Side-chain edits in a minibinder against a Muribaculaceae protein

The target was the type I restriction enzyme R protein N-terminal domain-containing protein from Muribaculaceae.

Target sequence: MNTYNKIWKNISRQLKYAKNSPQETDYQSAIYEIITDSDYLGWPSDRVKREYPVQMGSIKKSDIVLLDSDLSPLIAIEVKLSNSASNGIEQLGSYMDRCEPRLVFGITIKDSFNLFYDENTGRSIHSIKDAAITASIDNPSDIDGIKLVELLYFQNFDVDILKAFCGERLTALLQ

Starting binder sequence: MSESQQEIFEFFLTELERAKESGYEELAEPLEKMLRGLKRAKSEDSFKAIAQFYVLQIFSILERQ

A model of the two together, with the target as the first chain:
Amino acid sequence: MNTYNKIWKNISRQLKYAKNSPQETDYQSAIYEIITDSDYLGWPSDRVKREYPVQMGSIKKSDIVLLDSDLSPLIAIEVKLSNSASNGIEQLGSYMDRCEPRLVFGITIKDSFNLFYDENTGRSIHSIKDAAITASIDNPSDIDGIKLVELLYFQNFDVDILKAFCGERLTALLQ
Amino acid sequence: MSESQQEIFEFFLTELERAKESGYEELAEPLEKMLRGLKRAKSEDSFKAIAQFYVLQIFSILERQ
């Protein structure tokens, strides 16, 4: 908990100004560094790709893609500058729908991180209110930002730890 | 699903049954959605991401209590 608070605070500091960069690729690079830095989200660099095509040879690309252990797309990320006219949601939804297998997680990043979980097989994401988690970059103590860090922290993919931790807390609360 | 994934699935199925027996619908709803998602997951990492996503929602519910 305290670790994720510090990480979100540091993400907010780094991106507060980066979202106003002169070029969108500078903002994308700042986000890539946060994803791959062991002091932040800690993803191995071979699990994070930039300008990644939906399929080999496709012109449809995602700004940043997090890969699973089979090196297949897991989470797609679209990045927009604060002053962009676009929020990237349609681009994200199109990428997720065209992947094989279809992606169920996606993130847009503009003035906020917006996590989308599309459990339905074809209902497109359309607006910010379809987001499951929205975390404001300008708010270094945003509780939803701390939750998003915990979700995306690379070391948290150990499901045996999740099972044990969740079971103890559920048991305690139901008693 | 692998044996490890099956054990995790059965654990959360048991927790869903407990939530339903207790009438705790606010907890039962995310558990039902989790189990549906876990059953359809295409990879180990997708399974983990879905599980973690719903576990965070469950913790948020439990901390409000």

Every binding outcome was predicted from a modelled interface, so structures and outcomes alike were computed rather than measured.

(1) With the starting design as the baseline, p.Asp45Glu + p.Leu56Met raised predicted affinity. In binder helix 3, Glu45 kept the salt bridge to target Arg47, and its longer side chain added packing on target Phe157 and a further hydrogen bond to Ser69, despite approaching the like-charged Asp68. Binder Met56 retained target Leu151 and exchanged Glu150 for Lys147, while binder Tyr54 and Ser60 lost hydrogen bonds. Greater reach may have helped, but neither edit was isolated. This variant became the current lead.

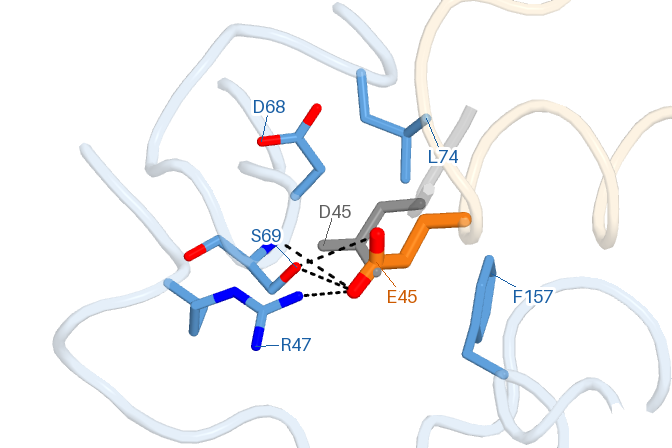
The p.Asp45Glu edit, with the old side chain gray, the new one orange, and target Arg47, Asp68, Ser69, Leu74 and Phe157 blue. Throughout, dashed lines are the polar contacts of just the one model drawn; only those that persist from model to model count as bonds in the text.

(2) Were p.Lys33His + p.Glu45Leu adopted, the target was expected to be held far more weakly. Binder Lys33, in helix 2, had only grazed target Glu119, whereas binder Glu45 had made polar bonds to target Arg47 and Ser69 that a leucine side chain cannot form. Their loss was a plausible cause, although the variant could not be placed reliably.

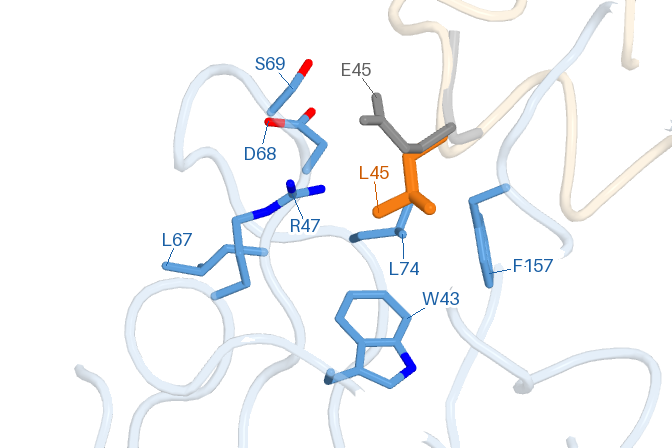
The p.Glu45Leu edit overlaid on the earlier pose, near target Arg47, Asp68, Ser69, Leu74 and Phe157.

(3) When p.Arg40Asn + p.Glu44Tyr was introduced into the current lead, predicted binding declined. Shortening binder loop residue Arg40 removed its hydrogen bond to target Asn120. In helix 3, binder Tyr44 traded packing on target Val159 for packing and a hydrogen bond with Asp160, which apparently did not repay the losses.

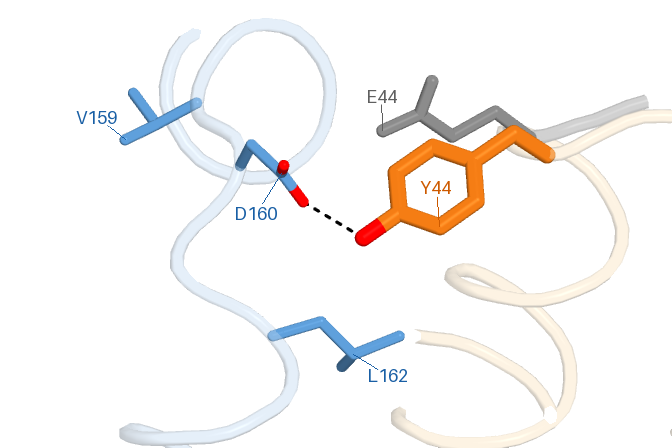
The p.Glu44Tyr edit beside target Val159, Asp160 and Leu162.

(4) Relative to the current lead, p.Glu7Lys + p.Glu15Gln + p.Ala51Val sharply lowered computed affinity. In binder helix 1, Glu7 had paired with target Lys163 and Glu15 had rested on target Leu174; binder Ala51, in helix 3, had scarcely reached target Leu162. Repulsion between the lysines was a reasonable inference, but no dependable complex emerged to support it.

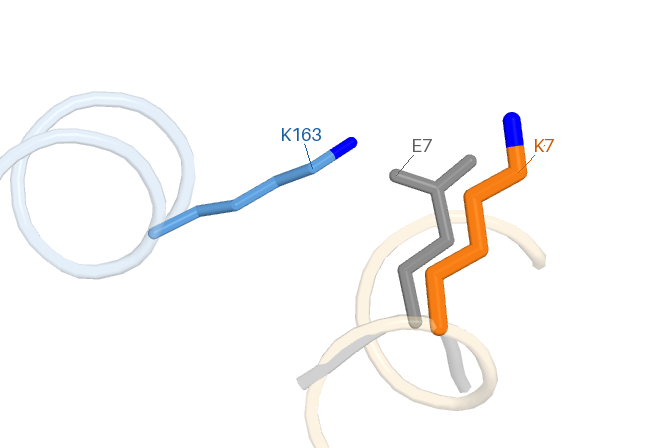
The p.Glu7Lys edit overlaid on the earlier pose, with target Lys163.

(5) Adopting p.Phe12Trp + p.Ser43Lys was predicted to loosen the hold on the target greatly. Binder Phe12, in helix 1, had lain against target Cys166 and Leu170, and binder loop residue Ser43 had hydrogen-bonded to target Asp68. Either larger replacement might have crowded its site, though the binding geometry remained uncertain.

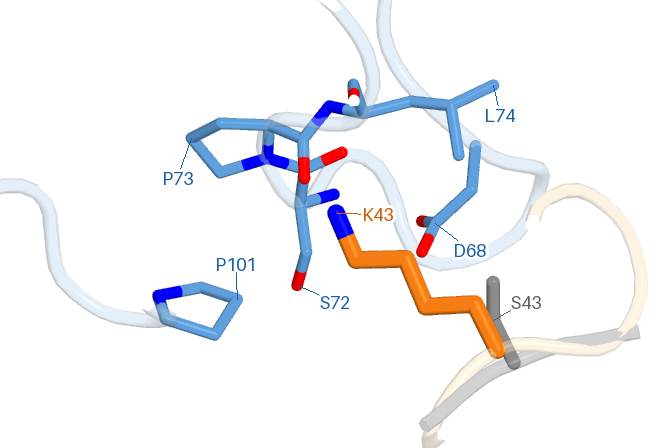
The p.Ser43Lys edit overlaid on the earlier pose, near target Asp68, Leu74 and Pro101.

(6) When p.Arg36Glu + p.Phe59Tyr entered the current lead, modelled binding declined steeply. The charge reversal in binder helix 2 was incompatible with Arg36's salt bridge to target Glu119. In helix 3, binder Tyr59 added a hydroxyl where phenylalanine had packed among target Phe165, Arg169, Leu170 and Leu173. Repulsion or burial of a polar group could have contributed, but there was no trustworthy structure to inspect.

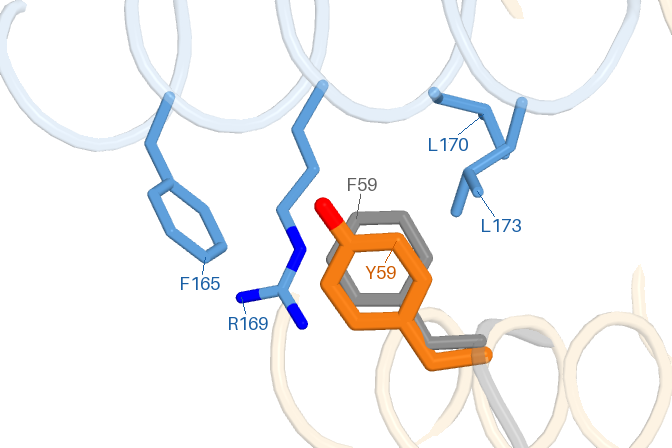
The p.Phe59Tyr edit overlaid on the earlier pose, among target Phe165, Arg169, Leu170 and Leu173.

(7) With the current lead as the baseline, p.Ser4Thr raised predicted affinity. Near the start of binder helix 1, threonine preserved serine's hydrogen bond to target Asp160 and added packing on Val159, Asp160 and Lys163. Its extra methyl group probably improved the fit without sacrificing the hydroxyl, and the edit was carried forward.

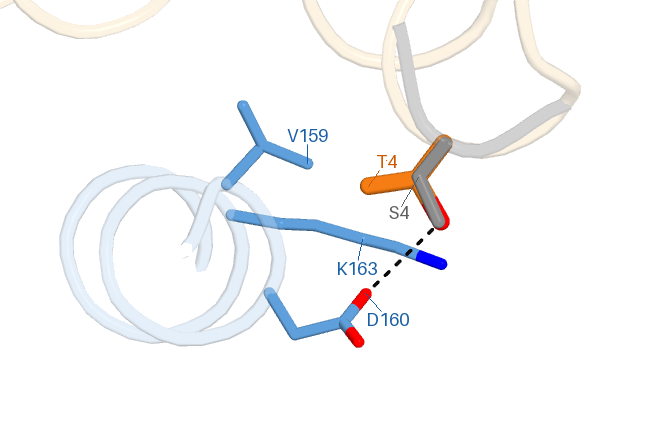
The p.Ser4Thr edit beside target Val159, Asp160 and Lys163.

(8) Were p.Glu44Gln + p.Phe53Leu adopted, the predicted hold on the target would be much weaker. In binder helix 3, Glu44 had touched target Val159 near the like-charged Asp158, so neutralising it seemed chemically mild. Binder Phe53 had nestled among target Phe105, Leu115, Tyr117 and Ala132, a site that leucine might underfill. This remained conjecture, because the edits came together and yielded no reliable arrangement.

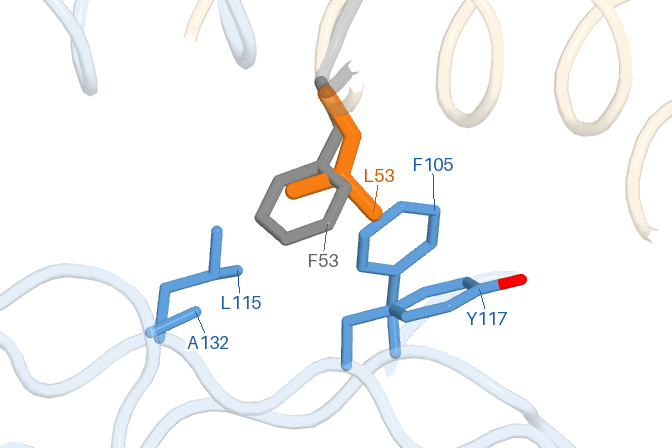
The p.Phe53Leu edit overlaid on the earlier pose, among target Phe105, Leu115, Tyr117 and Ala132.

(9) When p.Lys48Val was introduced, predicted binding improved greatly. Binder Lys48, in helix 3, had stretched across target Phe157, Val159 and Leu162 to bond with the backbone of Asn156. Valine gave up that bond but still packed on Phe157 and Val159, while binder Phe47, Ala51 and Gln52 settled against target Leu162. A compact nonpolar residue apparently suited this hydrophobic patch, outweighing losses that included binder Thr4's hydrogen bond. The edit was retained.

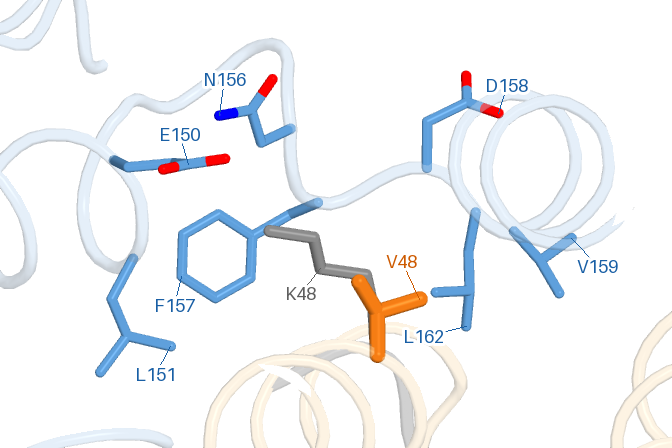
The p.Lys48Val edit with target Asn156, Phe157, Val159 and Leu162.

(10) Against the current lead, p.Ser43Ile lowered computed affinity. This binder loop position packed on target Asp68 both before and after, so the contacts did not explain the result. Isoleucine may have suited the loop and its acidic neighbour less well than a small polar residue.

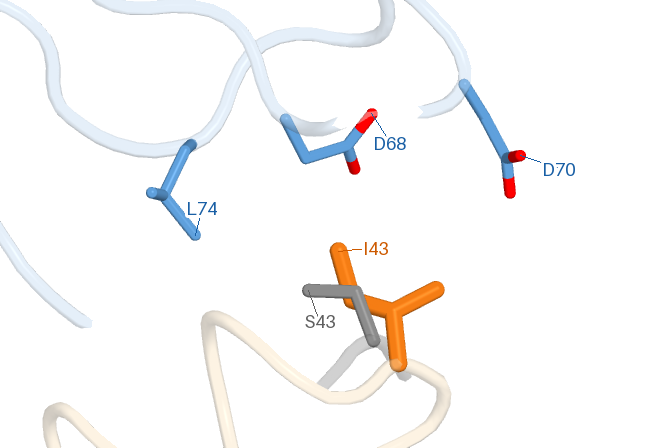
The p.Ser43Ile edit near target Asp68, Asp70 and Leu74.

(11) With p.Phe12Asn + p.Glu15Val + p.Ile50Thr adopted, the target was expected to be held more tightly. Binder Asn12 largely relinquished target Cys166 and Leu170, and binder Thr50, in helix 3, gave up packing on target Val104 and Phe105. However, binder Val15 reached target Leu173 as well as Leu174, binder Phe11 gained target Gly167 and Leu174, and binder Arg18 bonded to the Leu174 backbone. Helix 1 may thus have seated better overall. The three edits were carried forward together, their separate contributions unknown.

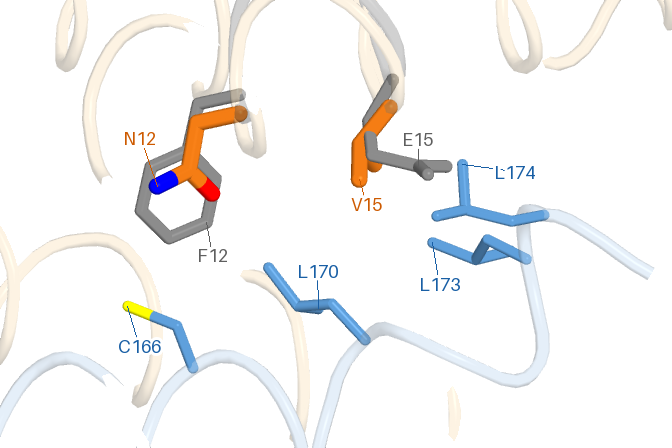
The p.Glu15Val + p.Phe12Asn edits with target Cys166, Leu170, Leu173 and Leu174.

(12) When p.Phe9Tyr was introduced, modelled binding held roughly steady. Neither ring at this position in binder helix 1 made lasting contact with the target, which probably explained the indifference. The current lead kept phenylalanine.

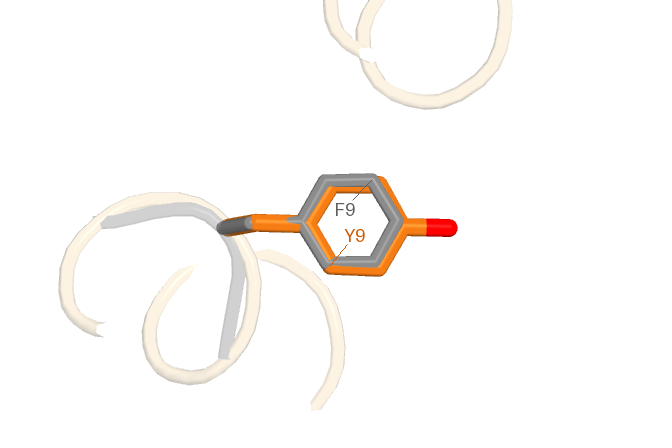
The p.Phe9Tyr edit, with no target residue near enough to draw.

(13) Relative to the current lead, p.Arg40Leu + p.Glu45Leu + p.Met56Trp lowered predicted affinity. Binder Leu45 still packed on target Asp68, Leu74 and Phe157 but lost the Arg47 salt bridge and Ser69 hydrogen bonds. Binder Trp56 lost methionine's contact with target Leu151, and binder Leu40 lacked arginine's marginal contact with target Glu119. As in variant 2, the result suggested that the carboxylate mattered, without isolating it.

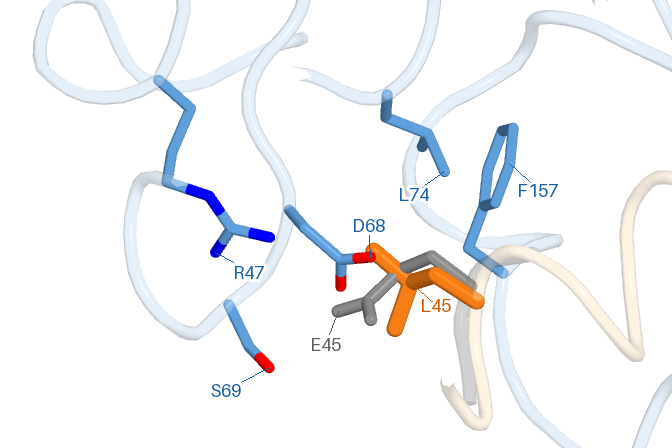
The p.Glu45Leu edit among target Arg47, Asp68, Ser69, Leu74 and Phe157.

(14) Were p.Phe11Leu adopted, the target was expected to be held more weakly. In binder helix 1, the Phe11 ring had spanned target Cys166, Gly167, Leu170 and Leu174, whereas leucine reached only Cys166. Hydrophobicity alone seemed insufficient, perhaps because a broad ring better covered the helix surface left open by glycine.

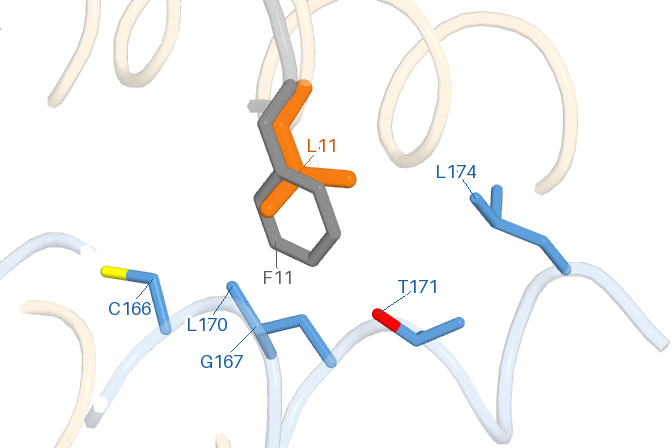
The p.Phe11Leu edit against target Cys166, Gly167, Leu170 and Leu174.

(15) When p.Ala19Val entered the current lead, predicted binding remained about the same. In binder helix 1, alanine had made no persistent contact, and valine merely brushed target Leu173, presumably too lightly to matter. The edit was not retained.

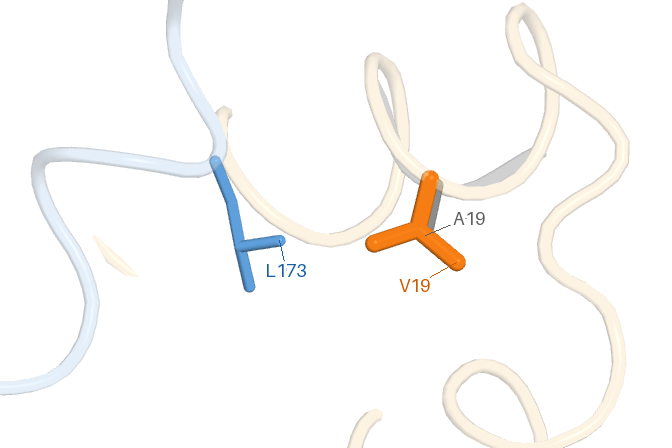
The p.Ala19Val edit near target Leu173.

(16) With the current lead as the baseline, p.Gln5Met left computed affinity essentially unchanged. Methionine, early in binder helix 1, turned a glancing contact with target Val159 into packing. Other binder residues already covered that valine, possibly leaving little to gain, and glutamine stayed.

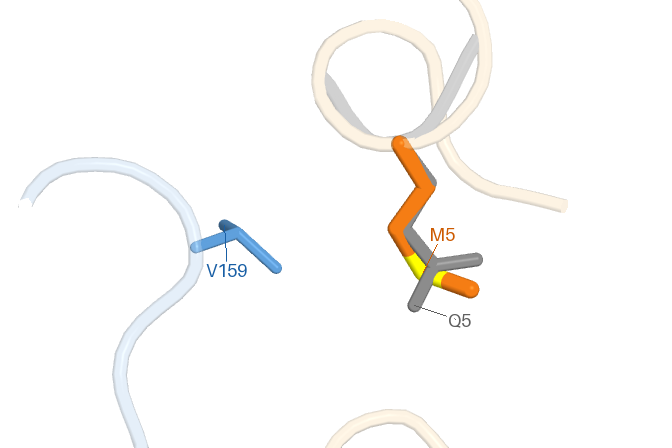
The p.Gln5Met edit beside target Val159.

(17) Were p.Ser60Glu adopted, the target was predicted to be held about equally tightly. Late in binder helix 3, a hydrogen bond to target Lys147 became a salt bridge. The cost of desolvating the new charge may have offset its attraction, and the current lead was kept.

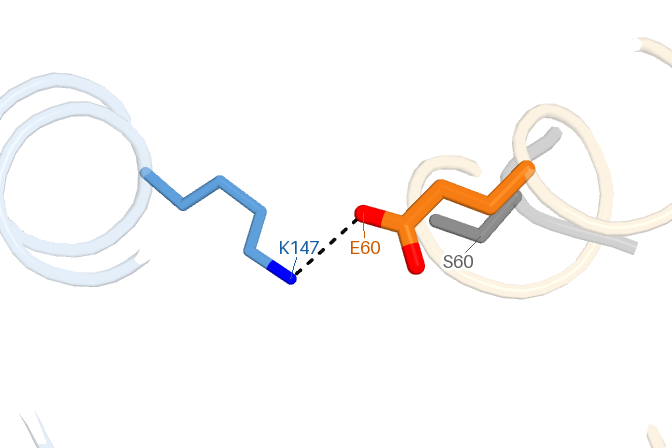
The p.Ser60Glu edit beside target Lys147.

The best design overall was variant 11, which was predicted to bind far better than the starting design. It carried p.Ser4Thr + p.Phe12Asn + p.Glu15Val + p.Asp45Glu + p.Lys48Val + p.Ile50Thr + p.Leu56Met, and its interface was modelled with confidence.

Final binder sequence: MSETQQEIFEFNLTVLERAKESGYEELAEPLEKMLRGLKRAKSEESFVATAQFYVMQIFSILERQ

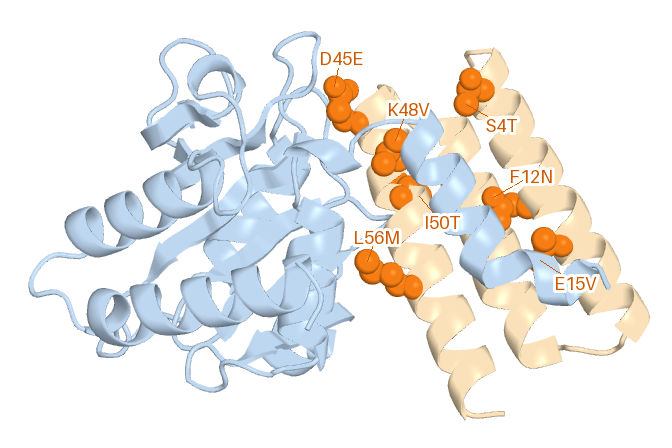
The final complex, with the target pale blue, the binder pale orange, and side chains differing from the start as orange spheres.

Taken together, the predictions favoured nonpolar side chains of suitable size along binder helices 1 and 3. Single edits gave the clearest evidence: compact Val48 against target Phe157 and Val159, Thr4 beside target Val159, and aromatic Phe11 across the target helix from Cys166 to Leu174. Combined edits gave more tentative support to binder Phe53 near target Phe105 and Tyr117, flexible Met56 at target Leu151, and Val15 at target Leu173 and Leu174.

Around this core, the predictions appeared to favour complementary charges, pairing binder Glu45, Glu7 and Arg36 with target Arg47, Lys163 and Glu119, respectively, although none was edited alone. They disfavoured variants that removed or reversed those charges, replaced the binder's rings at 11 or 53 with leucine, kept lysine at 48, or enlarged loop residue Ser43. The edits tried at binder positions 5, 9, 19 and 60 made little predicted difference.